Sequence replacements in a minibinder against a ParB/Sulfiredoxin domain-containing protein

Target, from Actinomycetes (possibly a single domain of the protein): MTWEELVAANPEVIRRTLPLVPWRIELLWRLDLPVRRVAVRELEWLFDLPLWQRDGVRFQVSPRQVRTNPERFPDHYRRVMESDLEYPIHLVEHNGRLVVLDGFHRLLKASVLGLAEIDAMVLSQADLRSVCADGR

Starting binder, 86 residues: MDEVLLEYFAGGNIPKEELVKKIMEIDGLSEEEAVAVYNEIMAIFDDNPGFGIFFASESDNPKARKQKRIYRRFLRYAAVIFKERR

Co-folded model of the target and the binder:
């Protein structure tokens, strides 16, 4: 199994929107990047991505569906609202737009709470390369 | 460990009920406790849809250490489930 094969298993809309590279979560949190305030509305277009599983099947549920219909997705909504906004999300510039690497639950929580801005660390492409696993 | 992760992402879907049952069996938990563990596991995958790779055992960050512990529990449960499917 190659990384390319794993990437190809994602829906087309996800593949063209998010940088599907093998970044490591522990390296991401070790980056010493400034925390910035980022407008939630600038990121809300990402809520249409079918990111989340339903009944064990991946890529079935979007953040917008959860925000709009919390009673239909009570497990997802609970996990969103249990996330901790104390921790900044991680964004990267990808194809000329800001996208989320880590923190979709926190971003959606901020939106549900009506917050205008969220704390974020914004990675450059060089930063993103620095947090990728060399061994694949 | 990478083999279990690769099998999961290659379409080895695990329904909620199957994972909860396996958590109860392996760790001797009540259904309510096992559902709480299930939700912790799903929070990691839902929050990281680009699915960052959890390789390092030597993170100093408390959030990353917690995520790694939960992730390793998932790999244990998934390994058993996949073995039972043959």
């Amino acid at each position: 199994m190659t990384w390319e094969e794993l990437v190809a298993a994602n829906p087309e809309v996800i593949r063209r929107t998010l940088p599907l590279v093998p970044w490591r979560i522990e390296l991401l949190w070790r980056l010493d990047l400034p925390v910035r305030r980022v407008a939630v509305r600038e990121l809300e277009w990402l809520f249409d991505l079918p990111l989340w599983q339903r009944d064990g099947v991946r890529f079935q549920v979007s953040p917008r569906q959860v925000r709009t219909n919390p009673e239909r997705f009570p497990d997802h909504y609970r996990r969103v609202m249990e996330s901790d906004l104390e921790y900044p999300i991680h964004l990267v510039e990808h194809n000329g737009r800001l996208v989320v690497l880590d923190g979709f639950h926190r971003l959606l929580k901020a939106s549900v709470l009506g917050l205008a801005e969220i704390d974020a660390m914004v990675l450059s492409q060089a930063d993103l390369r620095s947090v990728c696993a060399d061994g694949r | 460990m990478d083999e279990v992760l690769l099998e999961y992402f290659a379409g080895g879907n695990i329904p909620k009920e199957e994972l909860v049952k396996k958590i109860m069996e392996i760790d001797g938990l009540s259904e309510e406790e096992a559902v709480a563990v299930y939700n912790e596991i799903m929070a990691i995958f839902d929050d990281n849809p680009g699915f960052g790779i959890f390789f390092a055992s030597e993170s100093d960050n408390p959030k990353a250490r917690k995520q790694k512990r939960i992730y390793r529990r998932f790999l244990r449960y998934a390994a058993v489930i996949f073995k039972e499917r043959r």

The site included a hydrophobic patch around target Trp3 and Leu6, a strand at Pro22–Arg24 leading to a helix bearing Glu26 and Trp29, and two charged regions, Asp75–Arg79 and Asp102–Arg106. The binder met these with helices 1, 3 and 4, a short strand and adjoining loops. All structures and all effects of sequence changes were computed, not measured. Each design was made from, and compared with, the best so far, termed the parent sequence. Replaced residues belong to the binder and their contact partners to the target.

Design 1. Tyr38 to Ser was combined with Phe51 to Met. Tyr38 in helix 3 had hydrogen-bonded to target Gln53, and Phe51 in the strand had packed against Trp3. The pair was best regarded as neutral for predicted binding and was not retained. Ser38 made no lasting contact, while Met51 reached target Trp3, Leu6 and Val7, so broader packing may have offset the lost bond.

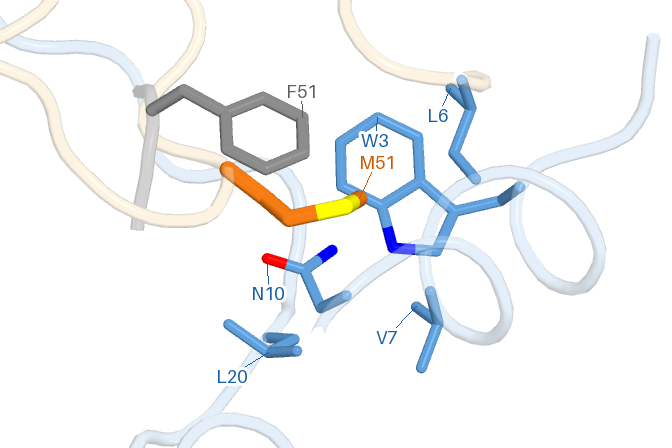
Phe51 to Met near target Trp3, Leu6 and Val7, with the old side chain gray, the new one orange and target residues blue. Only one of the repeated predictions is pictured each time, with dashes for its possible hydrogen bonds; some don't hold up in repeat predictions, and the text doesn't count them.

Design 2. The replacements were Asn39 to Asp, Gly52 to Pro and Phe55 to Arg. Asn39 in helix 3 had hydrogen-bonded to target Arg79, Gly52 had grazed Trp23, and Phe55 in the following loop had rested on Arg24. The predicted effect on binding was favorable, and this became the parent sequence. Asp39 formed salt bridges with target Arg78 and Arg79, Pro52 packed against Ile25, and the Arg55 backbone bonded to Glu26, although its charge lay near Arg24. Any of these new contacts could have contributed.

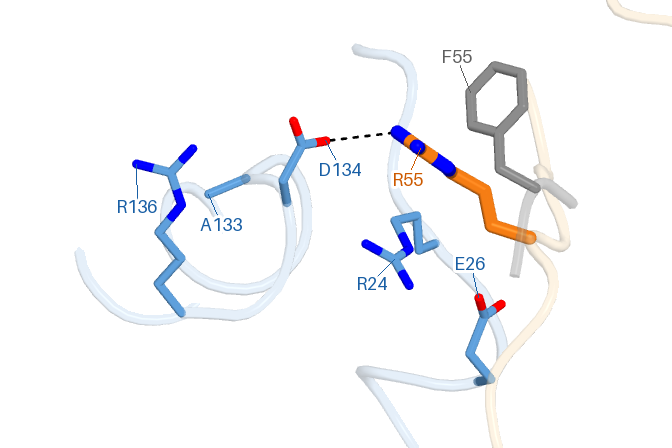
Phe55 to Arg near target Arg24 and Glu26.

Design 3. Asp39 to Met, Pro49 to Gln and Phe54 to Leu were made together. Asp39 had paired with the two target arginines; in the loops, Pro49 had packed against Leu51 and Phe104, and Phe54 against Ile25. The set amounted to a large predicted loss for binding and was discarded. The binder could not be placed reliably, leaving the responsible replacement unknown.

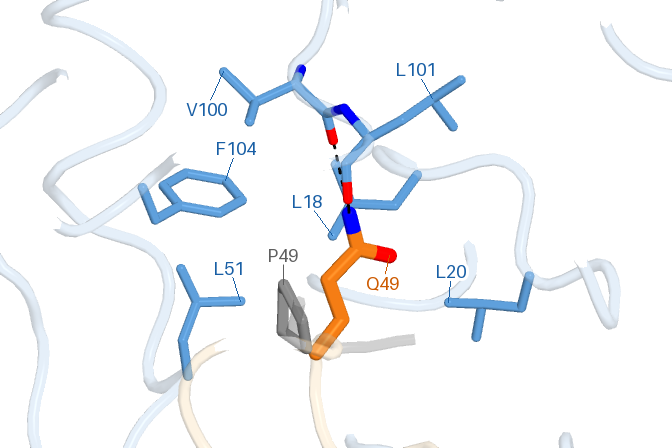
Pro49 to Gln near target Leu18, Leu51 and Phe104.

Design 4. This design carried Ile14 to Pro, Phe51 to His and Arg55 to Lys. Loop residue Ile14 had scarcely met target Gly56, Phe51 had lain against Trp3, Leu6, Val7 and Leu20, and Arg55 had contacted Arg24 and Glu26. Afterwards the binder was expected to bind far more loosely, and the parent sequence stood. No dependable complex emerged. Polar histidine may have suited the hydrophobic patch poorly, but its effect was not isolated.

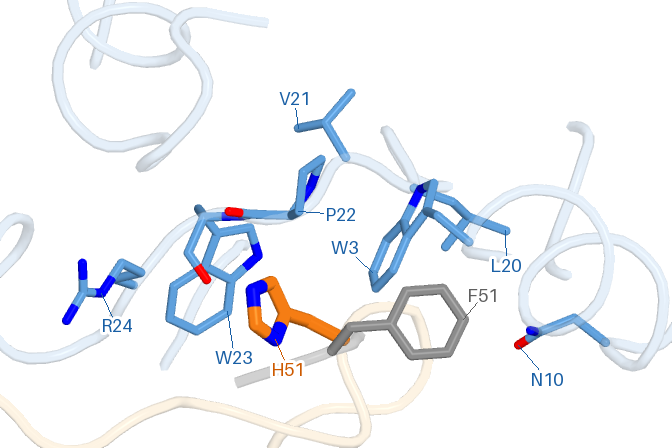
Phe51 to His near target Trp3, Leu20 and Trp23.

Design 5. Asn48 to Ser was the sole replacement. In the loop before the strand, Asn48 had packed against target Trp23 and Asp102 and hydrogen-bonded to the latter. Modelled with the target, the variant appeared a much stronger binder and became the parent sequence. Ser48 kept the hydrogen bond and the Trp23 contact, while binder Phe51 gained packing on target Val21 and a backbone bond to Trp23. The smaller side chain probably let the strand settle against its target counterpart.

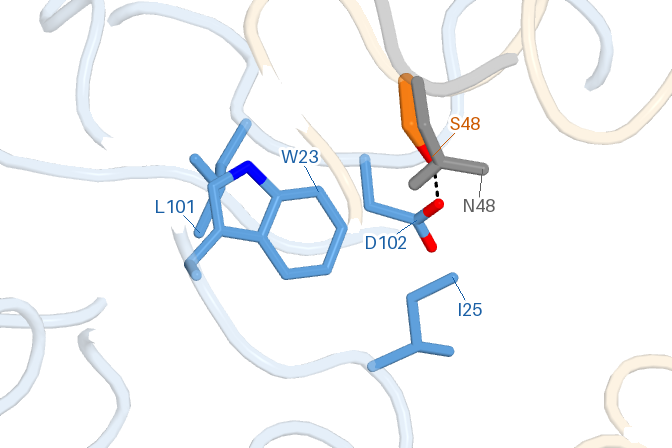
Asn48 to Ser near target Trp23 and Asp102.

Design 6. Asp39 to Tyr, Met42 to Asp and Phe51 to Trp were combined. Asp39 and Met42 in helix 3 had both contacted target Arg79, and Phe51 had covered the hydrophobic patch. The combination was a major downgrade to predicted binding and was dropped. The binder shifted: Tyr39 lay against target Asp75, Asp42 paired with Arg79, and Trp51 lacked the backbone bond to Trp23. The larger ring may have disturbed strand pairing, though the other replacements could also have been responsible.

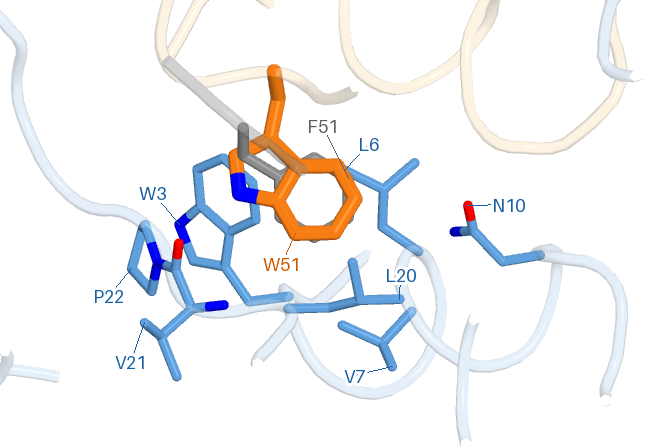
Phe51 to Trp near target Trp3, Leu20 and Val21.

Design 7. The replacements were Asp47 to Phe and Ala64 to Met. Asp47, ending helix 3, had hydrogen-bonded to the target backbone at Gly103–His105 and formed a salt bridge with Arg106; Ala64 in helix 4 had touched Trp29. The computed effect on binding was strongly unfavorable, and neither was kept. No reliable arrangement was found. Loss of the carboxylate was a plausible cause, since a phenyl ring cannot replace its polar bonds.

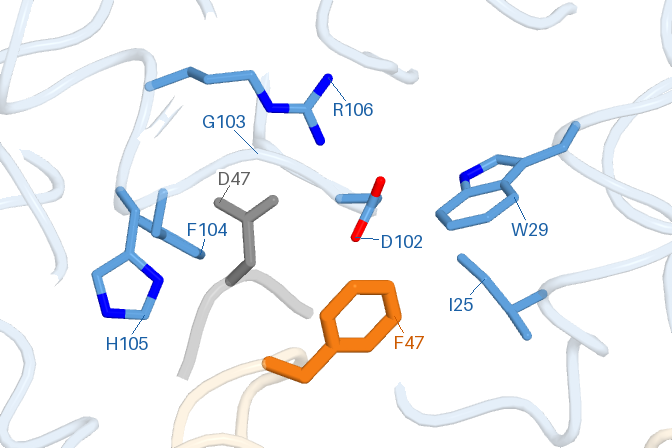
Asp47 to Phe near target Gly103, His105 and Arg106.

Design 8. This design carried Ser48 to Thr, Arg55 to Phe and Lys63 to Arg. Ser48 had bonded to target Asp102, Arg55 to Glu26, and Lys63 in helix 4 had packed against Trp29 and Tyr87. The set was judged a loss for predicted binding and was not retained. Arg63 preserved the lysine's contacts, but Thr48 and Phe55 both lacked their predecessors' hydrogen bonds. Branched threonine may have crowded a position suited to serine.

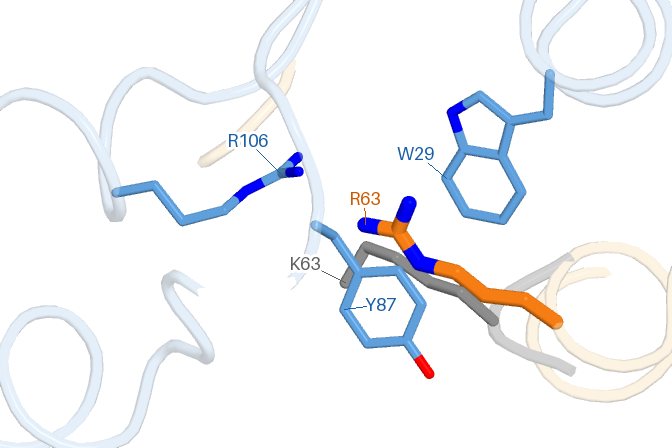
Lys63 to Arg near target Trp29, Tyr87 and Arg106.

Design 9. Tyr38 to Asp, Asp39 to Leu and Lys63 to Glu were made together. The original residues had engaged target Gln53, the arginine pair, and Trp29 with Tyr87, respectively. With these replacements, binding was expected to be much weaker, and the parent sequence stood. Asp38 had no stable partner, Leu39 lay against target Asp75, and Glu63 only brushed Trp29. Simultaneous losses on two helices probably accounted for the decline.

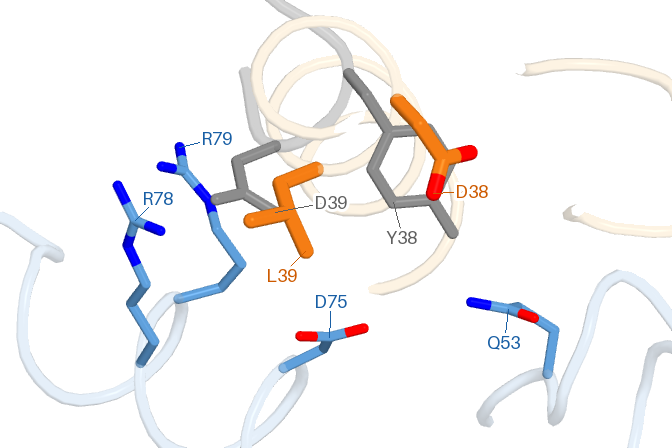
Asp39 to Leu and Tyr38 to Asp near target Gln53, Asp75, Arg78 and Arg79.

Design 10. The replacements were Leu6 to Lys, Lys63 to Arg and Ala64 to Leu. Binder Leu6 in helix 1 had touched target Trp3, and the other two had packed against Trp29, Lys63 also meeting Tyr87. The modelled variant appeared a stronger binder and became the parent sequence. Lys6 packed against target Trp3 and Leu6 and bonded to the Met1 backbone, Leu64 spanned Glu26 and Trp29, and Arg63 gained no partners. The added contacts at positions 6 and 64 were the likelier contributors.

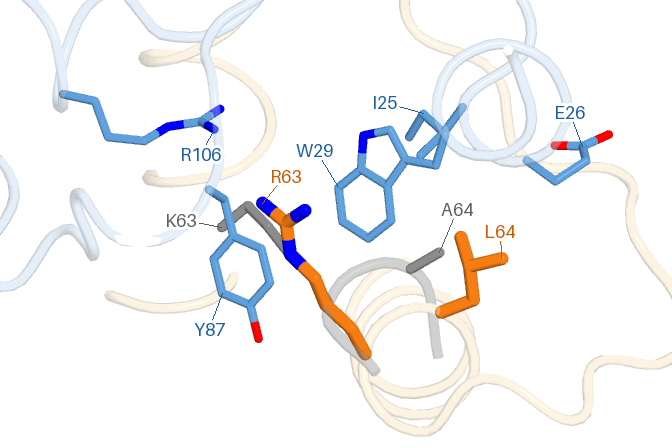
Lys63 to Arg and Ala64 to Leu near target Glu26, Trp29 and Tyr87.

Design 11. Asp47 to Glu was combined with Gln67 to Ala. Asp47 had bound target Gly103–Arg106, and Gln67 in helix 4 had rested on Trp29. The pair was an upgrade to predicted binding and was carried forward as the parent sequence. Both new residues kept the same partners, and binder Asp46 gained a hydrogen bond to target His105. The longer acid may have fitted better, but the contacts explained little of the gain.

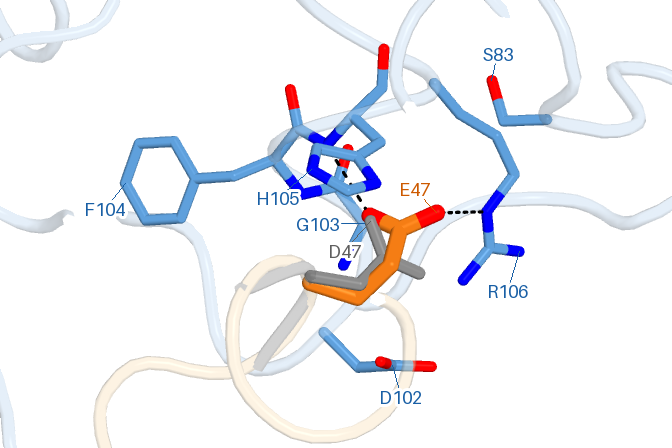
Asp47 to Glu near target Gly103, His105 and Arg106.

Design 12. This design carried Lys16 to Glu and Arg55 to Thr. Lys16 in helix 2 had formed a salt bridge with target Asp75, and the Arg55 backbone had bonded to Glu26. The predicted effect on binding was markedly unfavorable, and both were discarded. Thr55 made its own hydrogen bond to target Glu26, whereas Glu16 put a negative charge beside Asp75. Exchanging attraction for repulsion was the likelier cause.

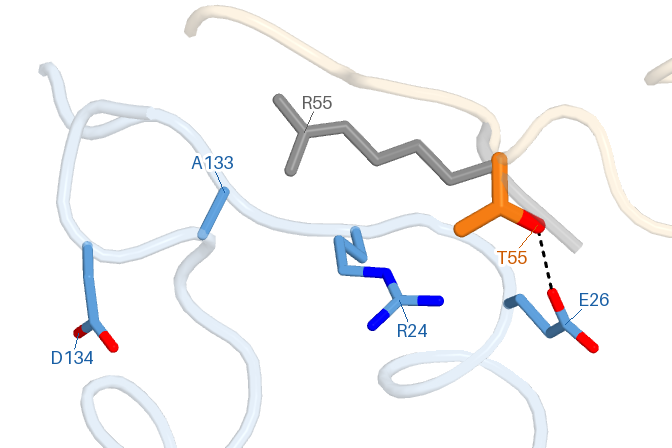
Arg55 to Thr near target Arg24 and Glu26.

Design 13. The replacements were Asp2 to Glu and Phe51 to Tyr. Asp2 in helix 1 had grazed target Trp3 and Arg136, while Phe51 had packed across the hydrophobic patch. The pair made no appreciable difference to predicted binding and was not kept. Glu2 had no steady partner. Tyr51 preserved the packing and strand pairing and added hydrogen bonds to target Asn10 and the Leu6 backbone, which perhaps only repaid the cost of burying a hydroxyl.

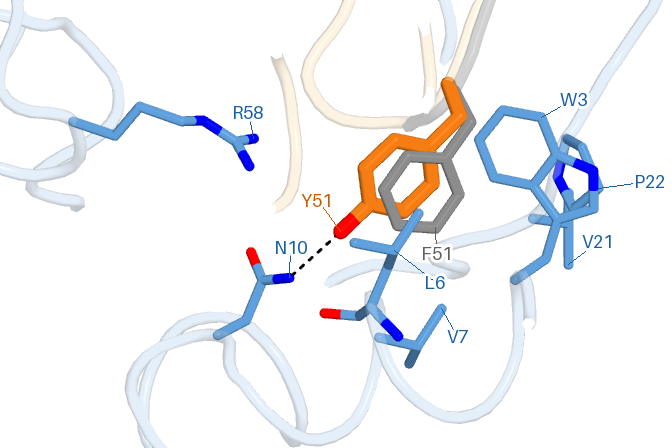
Phe51 to Tyr near target Trp3, Leu6 and Asn10.

Design 14. Asp39 to Asn restored the starting residue. Asp39 had formed salt bridges with target Arg78 and Arg79 while lying near the like-charged Glu82. After the replacement, the binder was expected to bind as before, and the parent sequence stood. Asn39 hydrogen-bonded to target Arg79, suggesting that a small polar group sufficed and that this charge was probably not the main source of the gain in design 2.

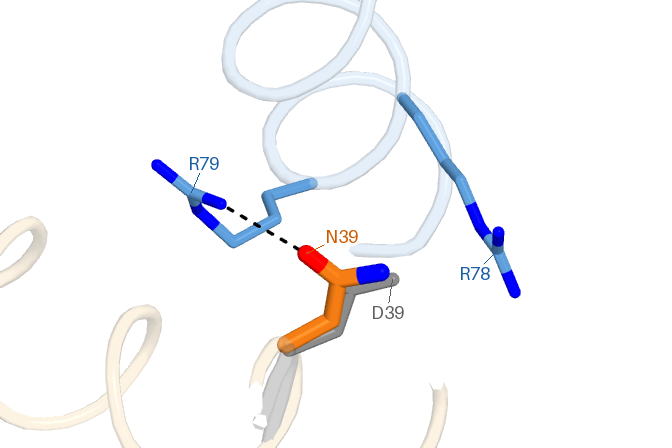
Asp39 to Asn near target Arg78 and Arg79.

Design 15. Gly50 to Ser, Ile53 to Leu and Arg63 to Tyr were combined. Loop residue Gly50 had lightly touched target Leu20, Val21 and Trp23; Ile53 in the strand had packed against Trp3 and Pro22, and Arg63 against Trp29 and Tyr87. The modelled variant appeared a weaker binder and was dropped. Leu53 kept its contacts and Ser50 bonded to the target Pro19 backbone, but Tyr63 lost Tyr87. Binder Ser48 and Ala56 also lost their bonds to target Asp102 and Glu26, suggesting disturbance on both sides of the strand.

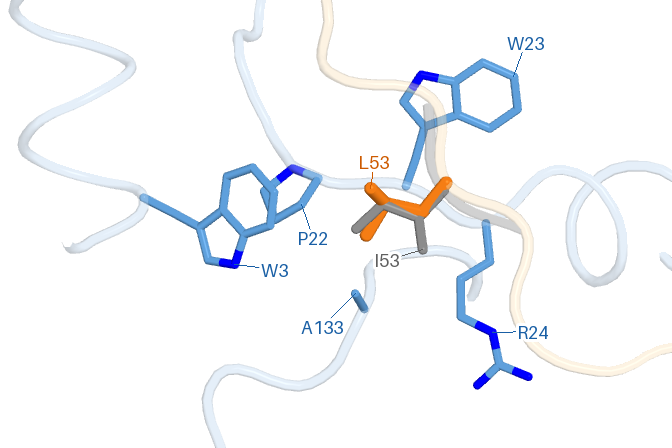
Ile53 to Leu near target Trp3, Pro22 and Trp23.

Design 16. The replacements were Ile14 to Val, Met42 to Ser and Pro49 to Lys. Ile14 had skimmed target Gly56, Met42 had packed against Arg79, and Pro49 against Leu18 and Phe104. The set was a severe downgrade to predicted binding and was discarded. The binder's position was left uncertain. As in design 3, a flexible polar residue had displaced proline from a hydrophobic contact, a possible but unconfirmed cause.

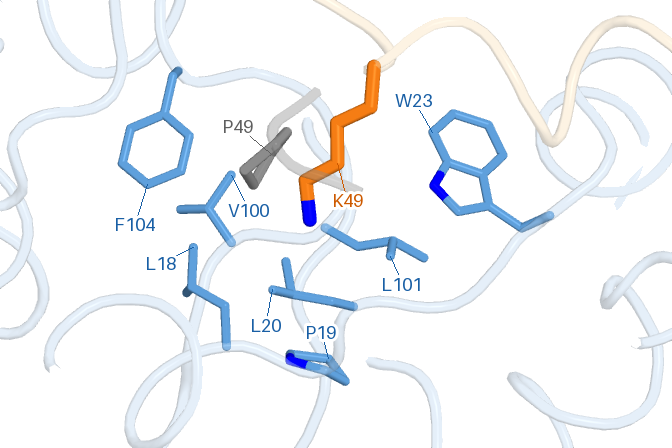
Pro49 to Lys, laid onto the parent sequence's pose, near target Leu18 and Phe104.

Design 17. Gly50 to Tyr was made alone, at a loop position that had only slight contact with target Leu20, Val21 and Trp23. The computed effect on binding was unfavorable, and glycine was retained. Tyr50 packed against target Ile14, Leu18, Leu20 and Leu51, but binder Lys6 lost its contacts with target Met1, Trp3 and Leu6. Together with design 15, this suggested that a side chain here unsettled other parts of the interface.

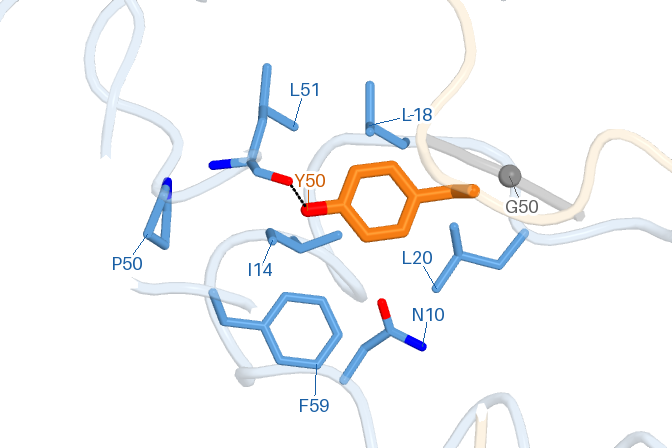
Gly50 to Tyr near target Ile14, Leu18, Leu20 and Leu51.

Design 18. This design carried Pro15 to Val, Lys16 to Ala and Arg63 to Tyr. Loop residue Pro15 had grazed target Asp55 and Gly56, Lys16 had paired with Asp75, and Arg63 had packed against Trp29 and Tyr87. The set was a large predicted loss for binding and was not kept. Val15 and Tyr63 retained those contacts, but Ala16 had none. As in design 12, the missing salt bridge was a likely contributor.

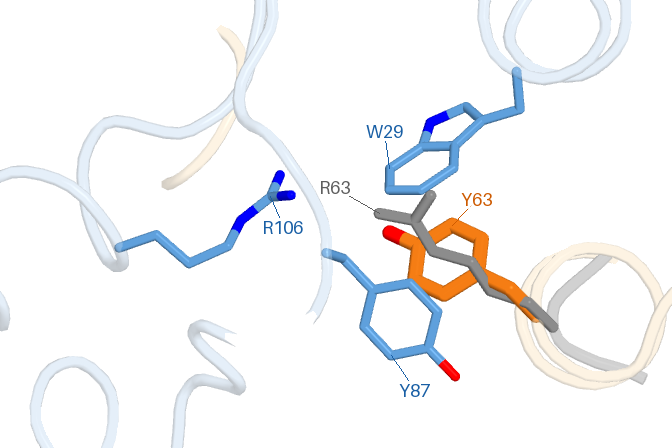
Arg63 to Tyr near target Trp29, Tyr87 and Arg106.

Design 11 was the best overall, incorporating the replacements from designs 2, 5 and 10. Its interface was modelled with confidence, and it was predicted to bind far better than the starting binder.

Final sequence: MDEVLKEYFAGGNIPKEELVKKIMEIDGLSEEEAVAVYDEIMAIFDESPGFPIFRASESDNPRLRKAKRIYRRFLRYAAVIFKERR

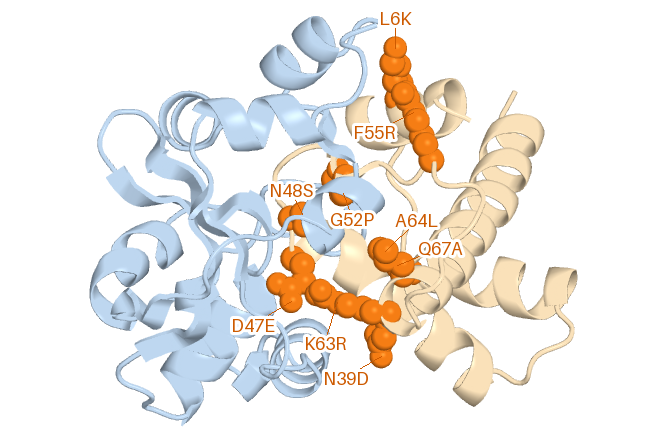
The final complex, with the target pale blue, the binder pale orange and side chains differing from the start as orange spheres.

The predictions favored a binder strand at positions 51–53 paired with the target backbone from Val21 to Ile25, with Phe or Tyr at 51 covering the patch around target Trp3. They favored a compact loop before it: Ser48 bonding to target Asp102, the only gain traced to a single replacement, followed by Pro49 and Gly50. Binder position 47 suited an acid facing target Gly103–Arg106, position 16 a lysine facing Asp75, and position 39 Asp or Asn facing Arg79. The preferred designs also had Lys6 against the target's N terminus, Arg55 beside Glu26, and Arg63, Leu64 and Ala67 around Trp29.

The predictions disfavored Tyr at binder position 50, despite its added packing. On weaker evidence from combined replacements, they also disfavored bulky uncharged residues at 39 or 47, Thr at 48, His or Trp at 51, Glu or Tyr at 63, and removal of Lys16, Met42 or Pro49.